Scientist: The target is a carrier domain-containing protein from Streptomycetaceae: MKVEEVVRCLLTDKFGVDASDIESHVPLRRLRMDSLALEELRLLVEERLDVDLDAVELTSRDTVGHLLGAVQSAARNGGTA

The starting binder is a nanobody, numbered sequentially along its chain: EVQLVESGGGLVQPGGSLRLSCAASGFTFSDHSMSWVRQAPGKGLEWIGRINKNGKASYNPSLKSLVTISRDNSKNTLYLQMNSLRAEDTATYYCATVATKGPYYGRLAYWGQGTTVTVSS

Modelled complex:
Amino acid sequence: MKVEEVVRCLLTDKFGVDASDIESHVPLRRLRMDSLALEELRLLVEERLDVDLDAVELTSRDTVGHLLGAVQSAARNGGTA
Amino acid sequence: EVQLVESGGGLVQPGGSLRLSCAASGFTFSDHSMSWVRQAPGKGLEWIGRINKNGKASYNPSLKSLVTISRDNSKNTLYLQMNSLRAEDTATYYCATVATKGPYYGRLAYWGQGTTVTVSS
């Protein structure tokens, strides 16, 4: 599964995040991912991976690991029931 | 061309309620997900929530208990109901929509001019 690669590429390419700062324990606020950026990231991830993230609730206090886990879970379930 | 015009802002007392409207034109409103975003003076943009074309709303978890988003497709109008307002809710409130085609797909590409809410005694 390429979830981590897609999310890392989106963070670096679309949001200007330094790739060396993207580590599982890092809170998204430390990457300057505010609530608007997170909403835009959710939409981009949905498009790239063809997953449904509508039920996913993330804040800037959540970590990169939380983000990746939520996306991976949605991808495993096909995004819908 | 796409136009979004917010209205309903003004001065409101702490603890008060206010409903904002966003009049949309230039696109098929019923086919678009709509969002509310705000910016407090001197602060960055804060996403409030979205409502999809089927009327299902999703919210910023930090604001979920304070706001309700609704839409009336027959009037091409998006609404934001705010309750129990506090001074920290003072901000300019924008409606926005995503691009559904082209190079800006998935980004909030179309924004209104904003309407200002001031919460003060």
């Amino acid at each position: 599964m390429k979830v981590e690669e897609v999310v890392r590429c989106l963070l670096t390419d679309k949001f200007g995040v330094d790739a060396s700062d993207i580590e599982s324990h890092v809170p998204l606020r430390r990457l300057r991912m505010d609530s608007l950026a997170l909403e835009e990231l959710r939409l981009l991830v949905e498009e790239r991976l063809d997953v449904d993230l509508d039920a996913v609730e993330l804040t800037s206090r959540d970590t990169v690991g939380h983000l990746l886990g939520a996306v991976q879970s949605a991808a495993r379930n096909g995004g819908t029931a | 061309e796409v136009q979004l015009v917010e209205s309903g802002g003004g001065l409101v007392q702490p603890g008060g309620s206010l409903r904002l409207s966003c009049a949309a034109s230039g696109f098929t409103f019923s086919d678009h997900s709509m969002s509310w975003v705000r910016q407090a003076p001197g602060k960055g943009l804060e996403w409030i929530g979205r409502i999809n074309k089927n009327g299902k709303a999703s919210y910023n978890p930090s604001l979920k208990s304070l706001v309700t988003i609704s839409r009336d497709n027959s009037k091409n109008t998006l609404y934001l109901q705010m309750n129990s307002l506090r001074a920290e809710d003072t901000a300019t409130y924008y409606c926005a929509t995503v691009a559904t085609k082209g190079p800006y797909y998935g980004r909030l590409a179309y924004w209104g001019q904003g309407t200002t809410v001031t919460v003060s005694s």

None of these binders has been made or assayed, so all structures and binding effects are predictions.

What does R50N do in the binder's CDR2?

Colleague: Predicted affinity falls sharply. Arg50 forms salt bridges with the target's Glu39 and Asp54 and hydrogen-bonds to the Asp54 backbone, despite lying against the target's like-charged Arg42. With asparagine, no reliable binding pose emerges, probably because a short, neutral side chain cannot span those acids. The starting design remains our baseline.

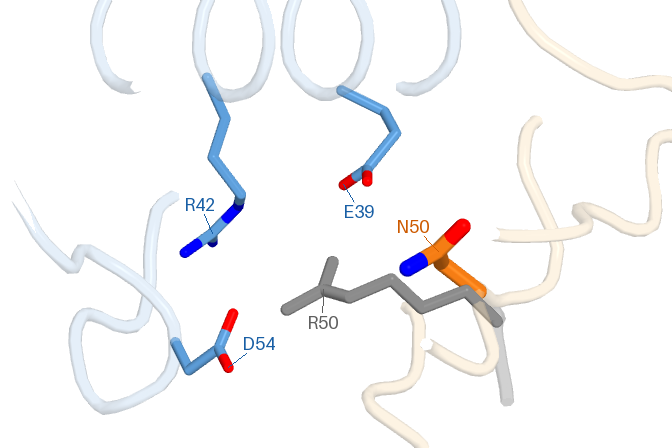
R50N beside target Glu39, Arg42 and Asp54, with the old side chain gray, the new one orange and target residues blue. Throughout, dashed lines are the polar contacts of just the one model drawn; the discussion ignores those that don't recur across predictions.

Scientist: What about Y105F, in CDR3?

Colleague: Predicted affinity is essentially unchanged, so Tyr105 stays. Phenylalanine gives up the hydrogen bond to the target's Glu47 but still rests against that residue, suggesting that the hydroxyl adds little.

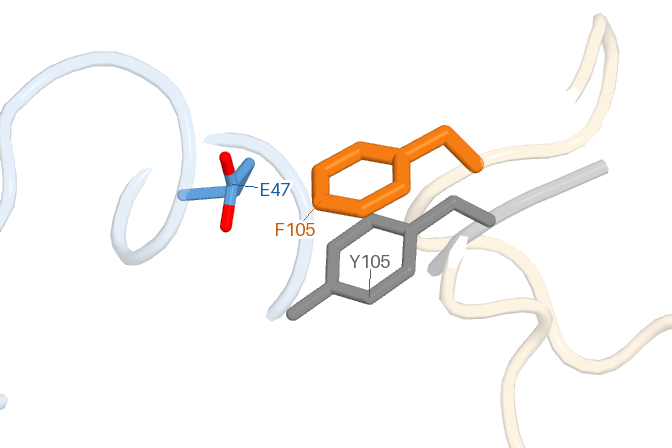
Y105F beside target Glu47.

Scientist: And R50Y+K56G+L108V?

Colleague: This variant is expected to be a much weaker binder. It removes the Arg50 salt bridges and another from binder Lys56 to target Asp54, and alters CDR3's Leu108, whose backbone hydrogen-bonds to target Glu40. The resulting pose is too uncertain to show new contacts.

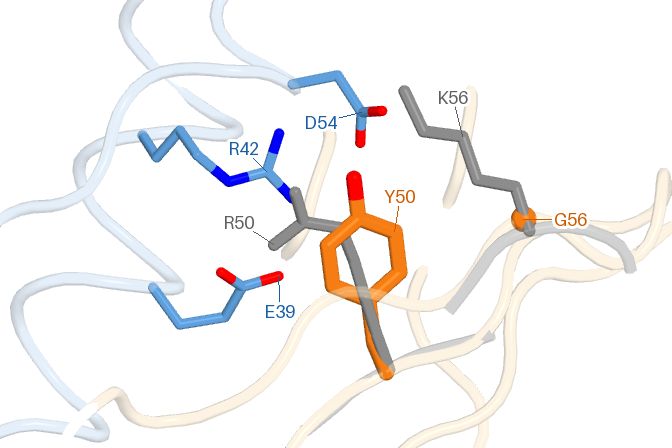
R50Y+K56G laid onto the baseline pose, near target Glu39, Arg42 and Asp54.

Scientist: How does Y104R, in CDR3, fare?

Colleague: It is expected to help, and becomes the baseline. Neither tyrosine nor arginine makes a lasting contact with the target here, so the contacts at this position do not explain the gain.

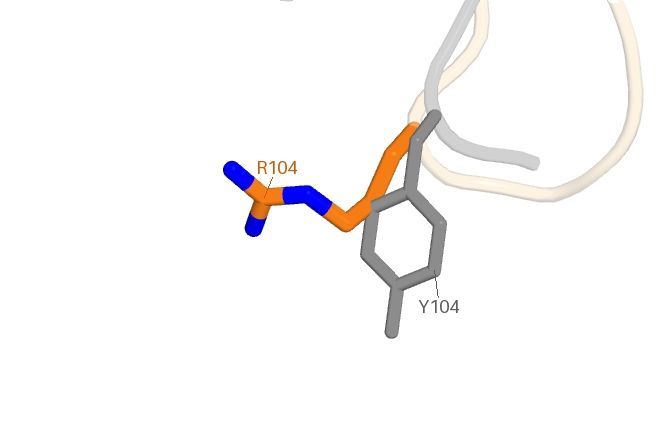
Y104R, with no target residue close enough to draw.

Scientist: What happens with Y105F+R107Y+L108I?

Colleague: Predicted affinity falls, and the set is dropped. The ring at 105 still meets target Glu47. However, Tyr107 leans on target Lys14 instead of forming arginine's salt bridge to target Glu40, and Ile108 touches Glu40 without the backbone hydrogen bond. Those losses may outweigh new contacts from binder Asn52 and Val98 to target Asp54 and Leu43, respectively.

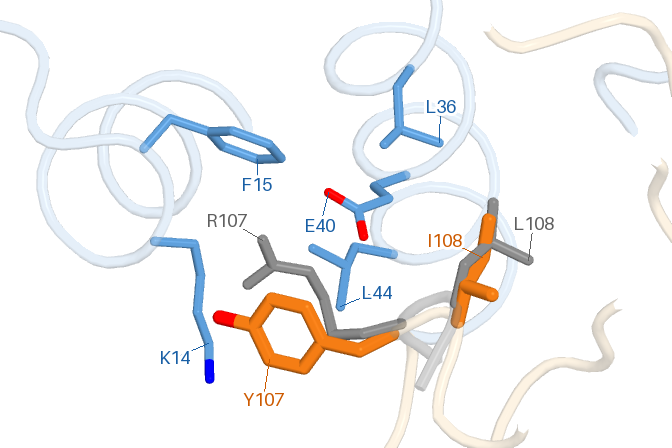
R107Y+L108I among target Lys14, Phe15, Leu36, Glu40 and Leu44.

Scientist: And R50Q+N52S+L108A?

Colleague: By the model, it is far less likely to bind, and no convincing complex forms. Binder Asn52 only grazes target Asp54 in the baseline, while Leu108 engages target Glu40. Losing the charge of Arg50 is a plausible cause, though the replacements are not separated.

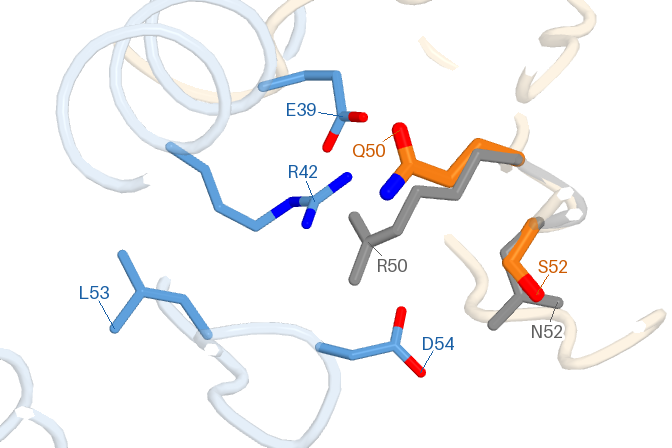
R50Q+N52S overlaid on the baseline pose, near target Glu39, Arg42, Leu53 and Asp54.

Scientist: What does the charge reversal R107E do?

Colleague: It is expected to make little difference, and is not adopted. Arginine pairs with target Glu40, whereas glutamate pairs with target Lys14. Binder Leu108 loses its backbone bond to Glu40 but gains contact with target Leu43. With both charges within reach, one salt bridge apparently can stand in for the other.

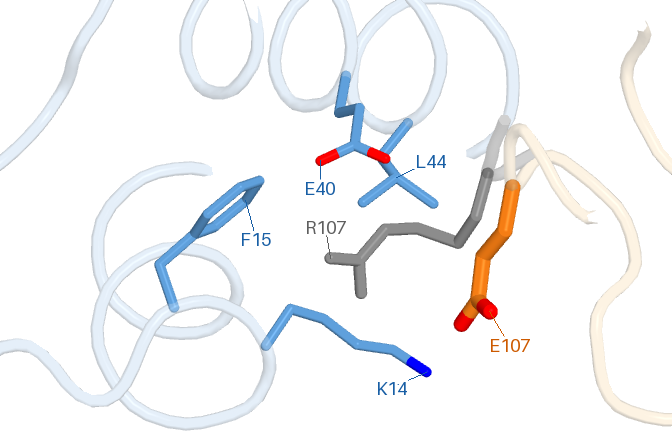
R107E among target Lys14, Phe15, Glu40 and Leu44.

Scientist: How about R50Q+Y105F+R107L?

Colleague: That is expected to hurt badly, and the binder cannot be placed reliably. Neutral residues replace the arginines that pair with the target's Glu39, Asp54 and Glu40. Since Y105F alone changes little, those lost charges are the likelier explanation.

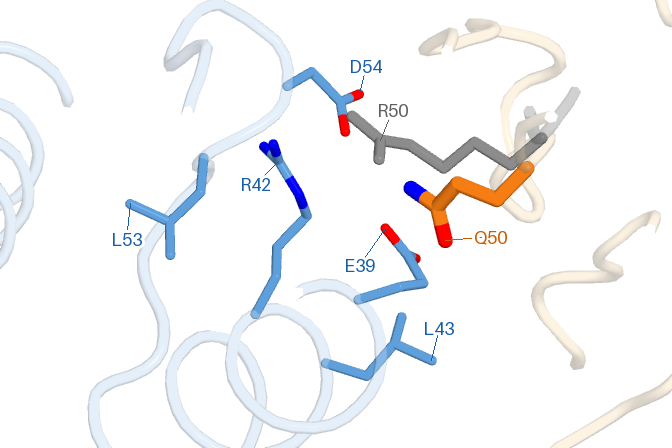
R50Q near target Glu39, Arg42, Leu43, Leu53 and Asp54.

Scientist: And R50Y+G106W+L108M?

Colleague: Predicted affinity drops steeply, leaving no dependable pose. The Arg50 salt bridges are gone, and tryptophan may crowd the spot where binder Gly106 skims the target's Glu40, Leu43 and Leu44. The effect of methionine at 108 cannot be read from this combination.

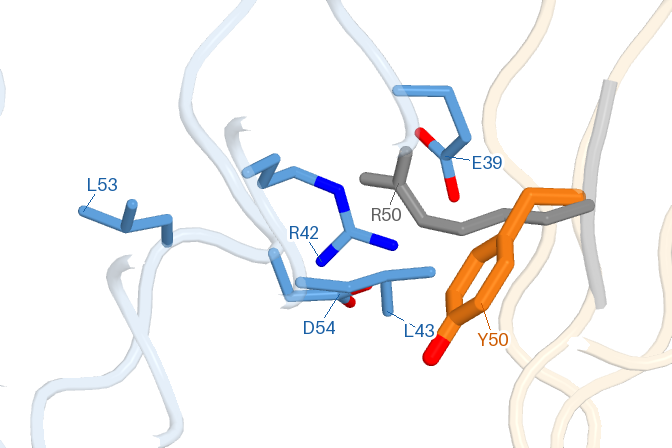
R50Y laid onto the baseline pose, near target Glu39, Arg42, Leu43, Leu53 and Asp54.

Scientist: What comes of D31G+S58Y+R104G?

Colleague: Modelled affinity holds about level, so the baseline stands. In CDR2, Tyr58 lies against target Asp54, which serine only brushes. Binder Asn52 gains a hydrogen bond to Asp54 and Arg107 reaches target Phe15, but Lys56 loses its salt bridge and Arg50 its packing against target Glu39. These shifts may cancel. Binder positions 31, in CDR1, and 104 have no steady target contact before or after.

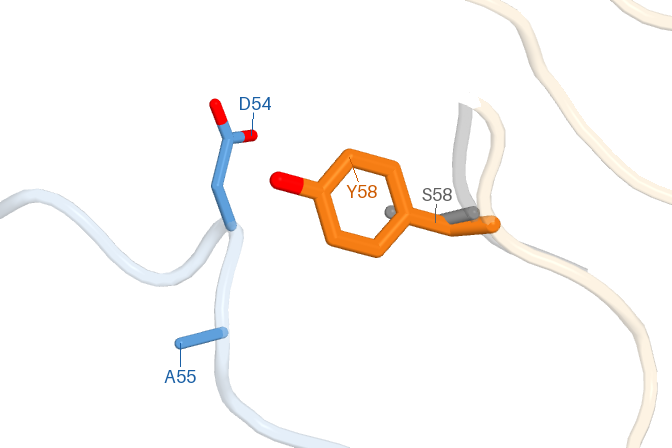
S58Y beside target Asp54 and Ala55.

Scientist: What about R107H?

Colleague: It is expected to be a weaker binder, so arginine stays. Histidine touches the target's Glu40 and Leu44 but, being shorter and mostly neutral, forms no salt bridge. The bridge from binder Lys56 to target Asp54 also disappears, and new contacts from binder Asn52 and Val98 seem not to compensate.

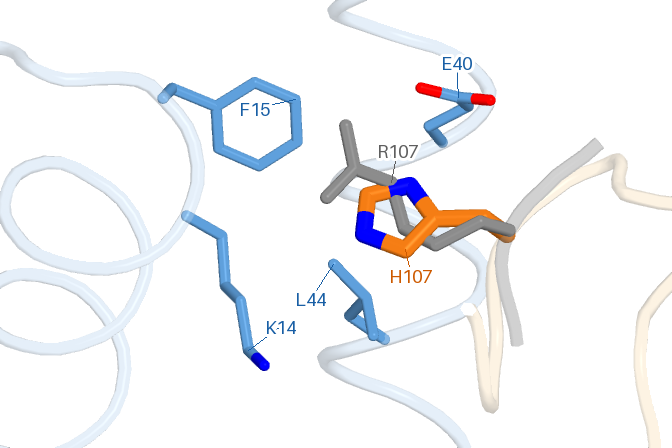
R107H among target Lys14, Phe15, Glu40 and Leu44.

Scientist: And V98M+A99G+P103D, all in CDR3?

Colleague: Together they are expected to hurt. Met98 settles against target Leu43, which valine hardly reaches, while positions 99 and 103 make no stable target contact either way. The contacts do not explain the loss, though adding glycine and removing proline might loosen the loop.

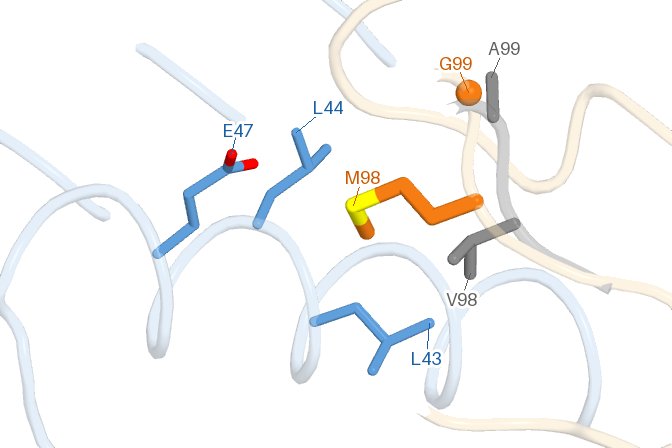
V98M+A99G near target Leu43, Leu44 and Glu47.

Scientist: How does R50A+G106T+R107K fare?

Colleague: Binding becomes much less likely, by the model, and the pose is unresolved. Alanine cannot reach the acids that Arg50 holds, threonine adds bulk near target Leu43 and Leu44, and lysine changes the group facing target Glu40. Any of these could contribute.

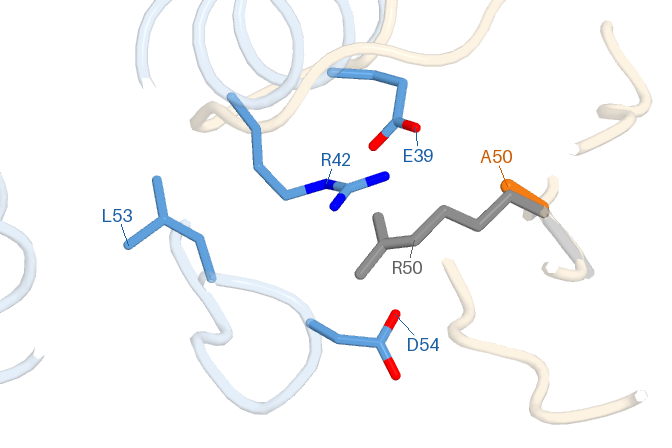
R50A overlaid on the baseline pose, near target Glu39, Arg42, Leu53 and Asp54.

Scientist: What does S58H+K101E+Y105F do?

Colleague: Predicted affinity rises, and all three enter the baseline. Where serine barely reaches target Asp54, His58 sits against it and hydrogen-bonds to its side chain and backbone. CDR3 position 101 has no steady target contact either way, and Phe105 keeps the ring on target Glu47. Binder Arg107 and Leu108 gain packing with target Phe15 and Leu36, respectively, while Arg50 loses its packing with target Glu39. His58 looks the likeliest contributor, but no variant isolates it.

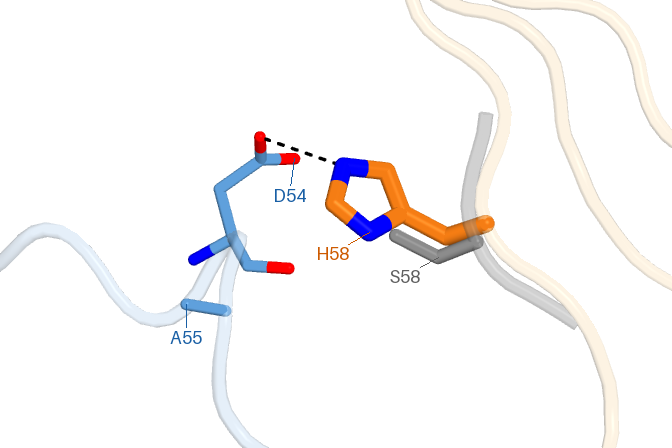
S58H beside target Asp54 and Ala55.

Scientist: And R107K by itself?

Colleague: Predicted affinity falls, so it is left out. Arg107 now forms a salt bridge with target Glu40, hydrogen-bonds to the backbone of target Lys14, and lies against both residues and neighbouring Phe15. Lysine merely grazes Glu40. Positive charge alone seems insufficient without arginine's reach and broad, flat tip.

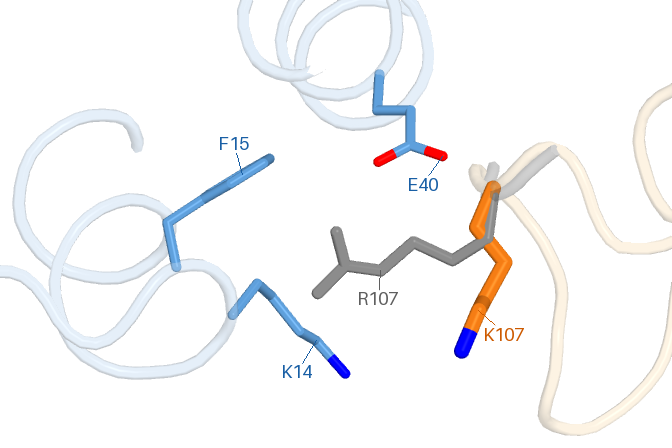
R107K near target Lys14, Phe15 and Glu40.

Scientist: What about L108M alone?

Colleague: This is expected to be a stronger binder, and is carried forward. Like leucine, methionine contacts target Leu36 and bonds through its backbone to target Glu40. Its flexible, unbranched chain may fit better, though the unchanged contacts do not establish why.

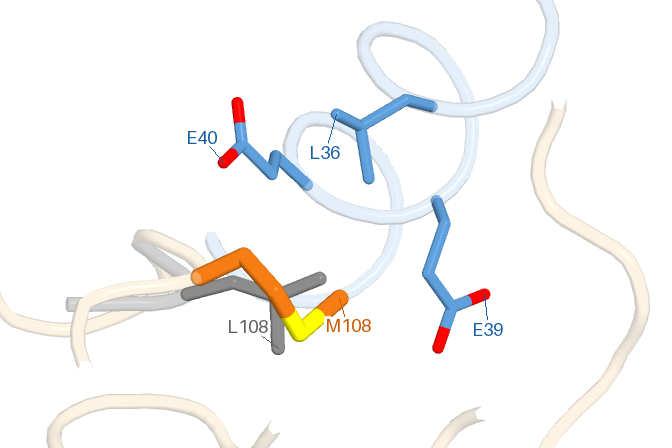
L108M near target Leu36, Glu39 and Glu40.

Scientist: What happens with R50E+H58N+R107E?

Colleague: It is expected to hurt severely, with no trustworthy pose. Glu50 would face the target's Glu39 and Asp54, probably turning attraction into repulsion, and the histidine that grips Asp54 is replaced too. R107E alone is neutral on an earlier baseline, which points toward the CDR2 replacements.

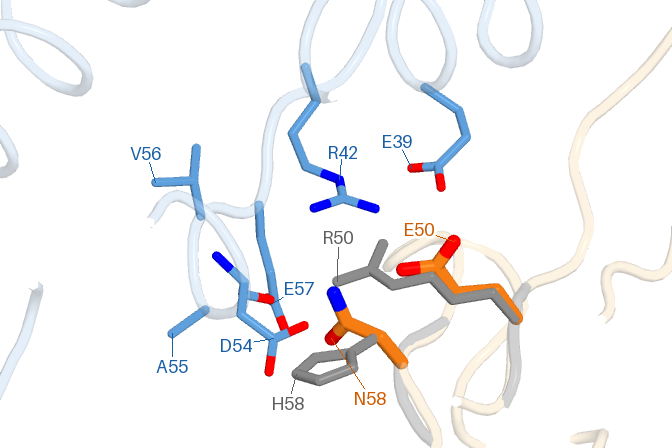
R50E+H58N laid onto the baseline pose, near target Glu39, Arg42 and Asp54 through Glu57.

Scientist: And G106D?

Colleague: Predicted affinity plunges, and the binder finds no clear placement. Gly106 lightly touches the target's Glu40 and Leu43, so aspartate would bring bulk and negative charge beside an acid and a hydrophobic side chain. Limited room would also fit the tryptophan and threonine variants, although both replace Arg50 as well.

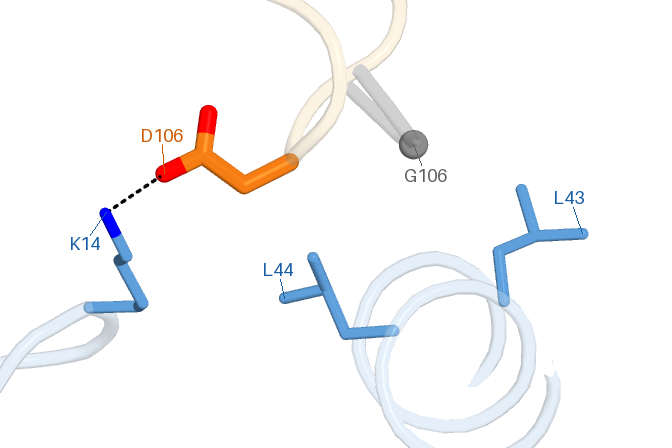
G106D near target Lys14, Leu43 and Leu44.

Scientist: How about R50K+F105H+R107H?

Colleague: The variant is expected to be a far weaker binder. Lys50 keeps the salt bridge to target Glu39 but lets go of target Asp54, to which binder Asn52 and His58 also lose hydrogen bonds. Binder Val98 leaves target Leu43. His105 adds hydrogen bonds to the target's Lys14 and Glu47, while His107 keeps contact with target Lys14 and Phe15 but trades the Glu40 salt bridge for a hydrogen bond. The additions apparently cannot offset the lost salt bridges and the disruption around Asp54.

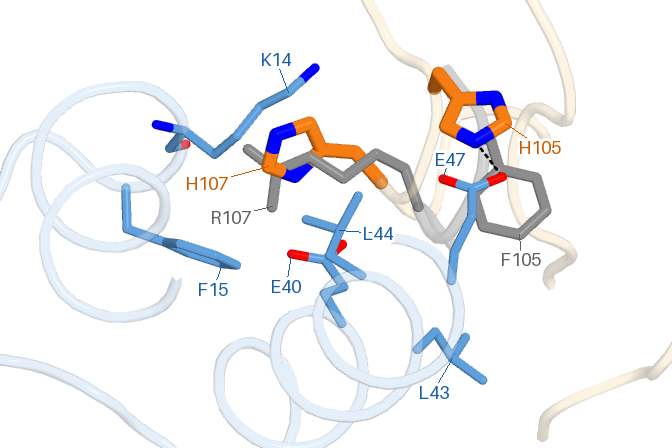
F105H+R107H among target Lys14, Phe15, Glu40, Leu43, Leu44 and Glu47.

Scientist: Which design comes out best overall?

Colleague: The one carrying S58H+K101E+Y104R+Y105F+L108M. It is expected to be a much stronger binder than the starting design, and its interface is predicted with confidence.

Its sequence is: EVQLVESGGGLVQPGGSLRLSCAASGFTFSDHSMSWVRQAPGKGLEWIGRINKNGKAHYNPSLKSLVTISRDNSKNTLYLQMNSLRAEDTATYYCATVATEGPRFGRMAYWGQGTTVTVSS

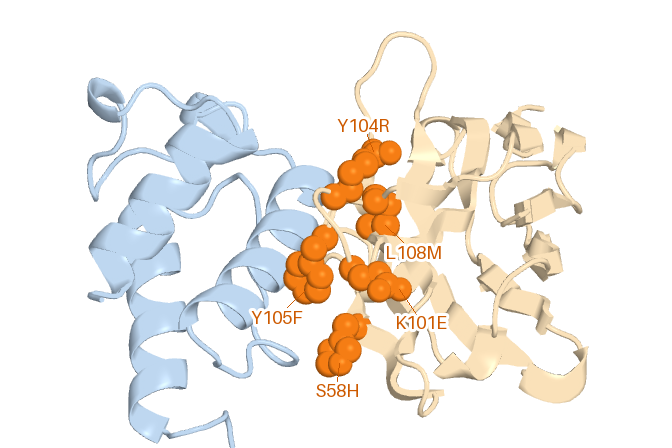
The whole final complex, with the target pale blue, the binder pale orange and side chains that differ from the start as orange spheres.

Scientist: So what does this target want from a binder?

Colleague: The predictions favor a binder that engages the target's acids and covers the hydrophobic residues beside them. In CDR2, that means arginine at 50, spanning target Glu39 and Asp54, with hydrogen-bonding side chains such as Asn52 and His58 around Asp54. Every variant replacing Arg50 has far lower predicted affinity, even with lysine, though only asparagine is tried alone.

In CDR3, they favor an aromatic ring at 105 against target Glu47, glycine at 106, and methionine at 108 against target Leu36. Position 107 seems to need a side chain that actually forms a salt bridge, either arginine to target Glu40 or, on an earlier baseline, glutamate to target Lys14. Arginine is favored over tyrosine at 104 for no evident structural reason.

The framework contacts are never varied: binder Leu45, Trp47 and Trp111 cover target Leu36, Pro61 meets target Thr59, and Lys64 pairs with target Glu57. Among the loop replacements, the predictions argue against giving up Arg50, adding a side chain at 106, or putting lysine or histidine at 107.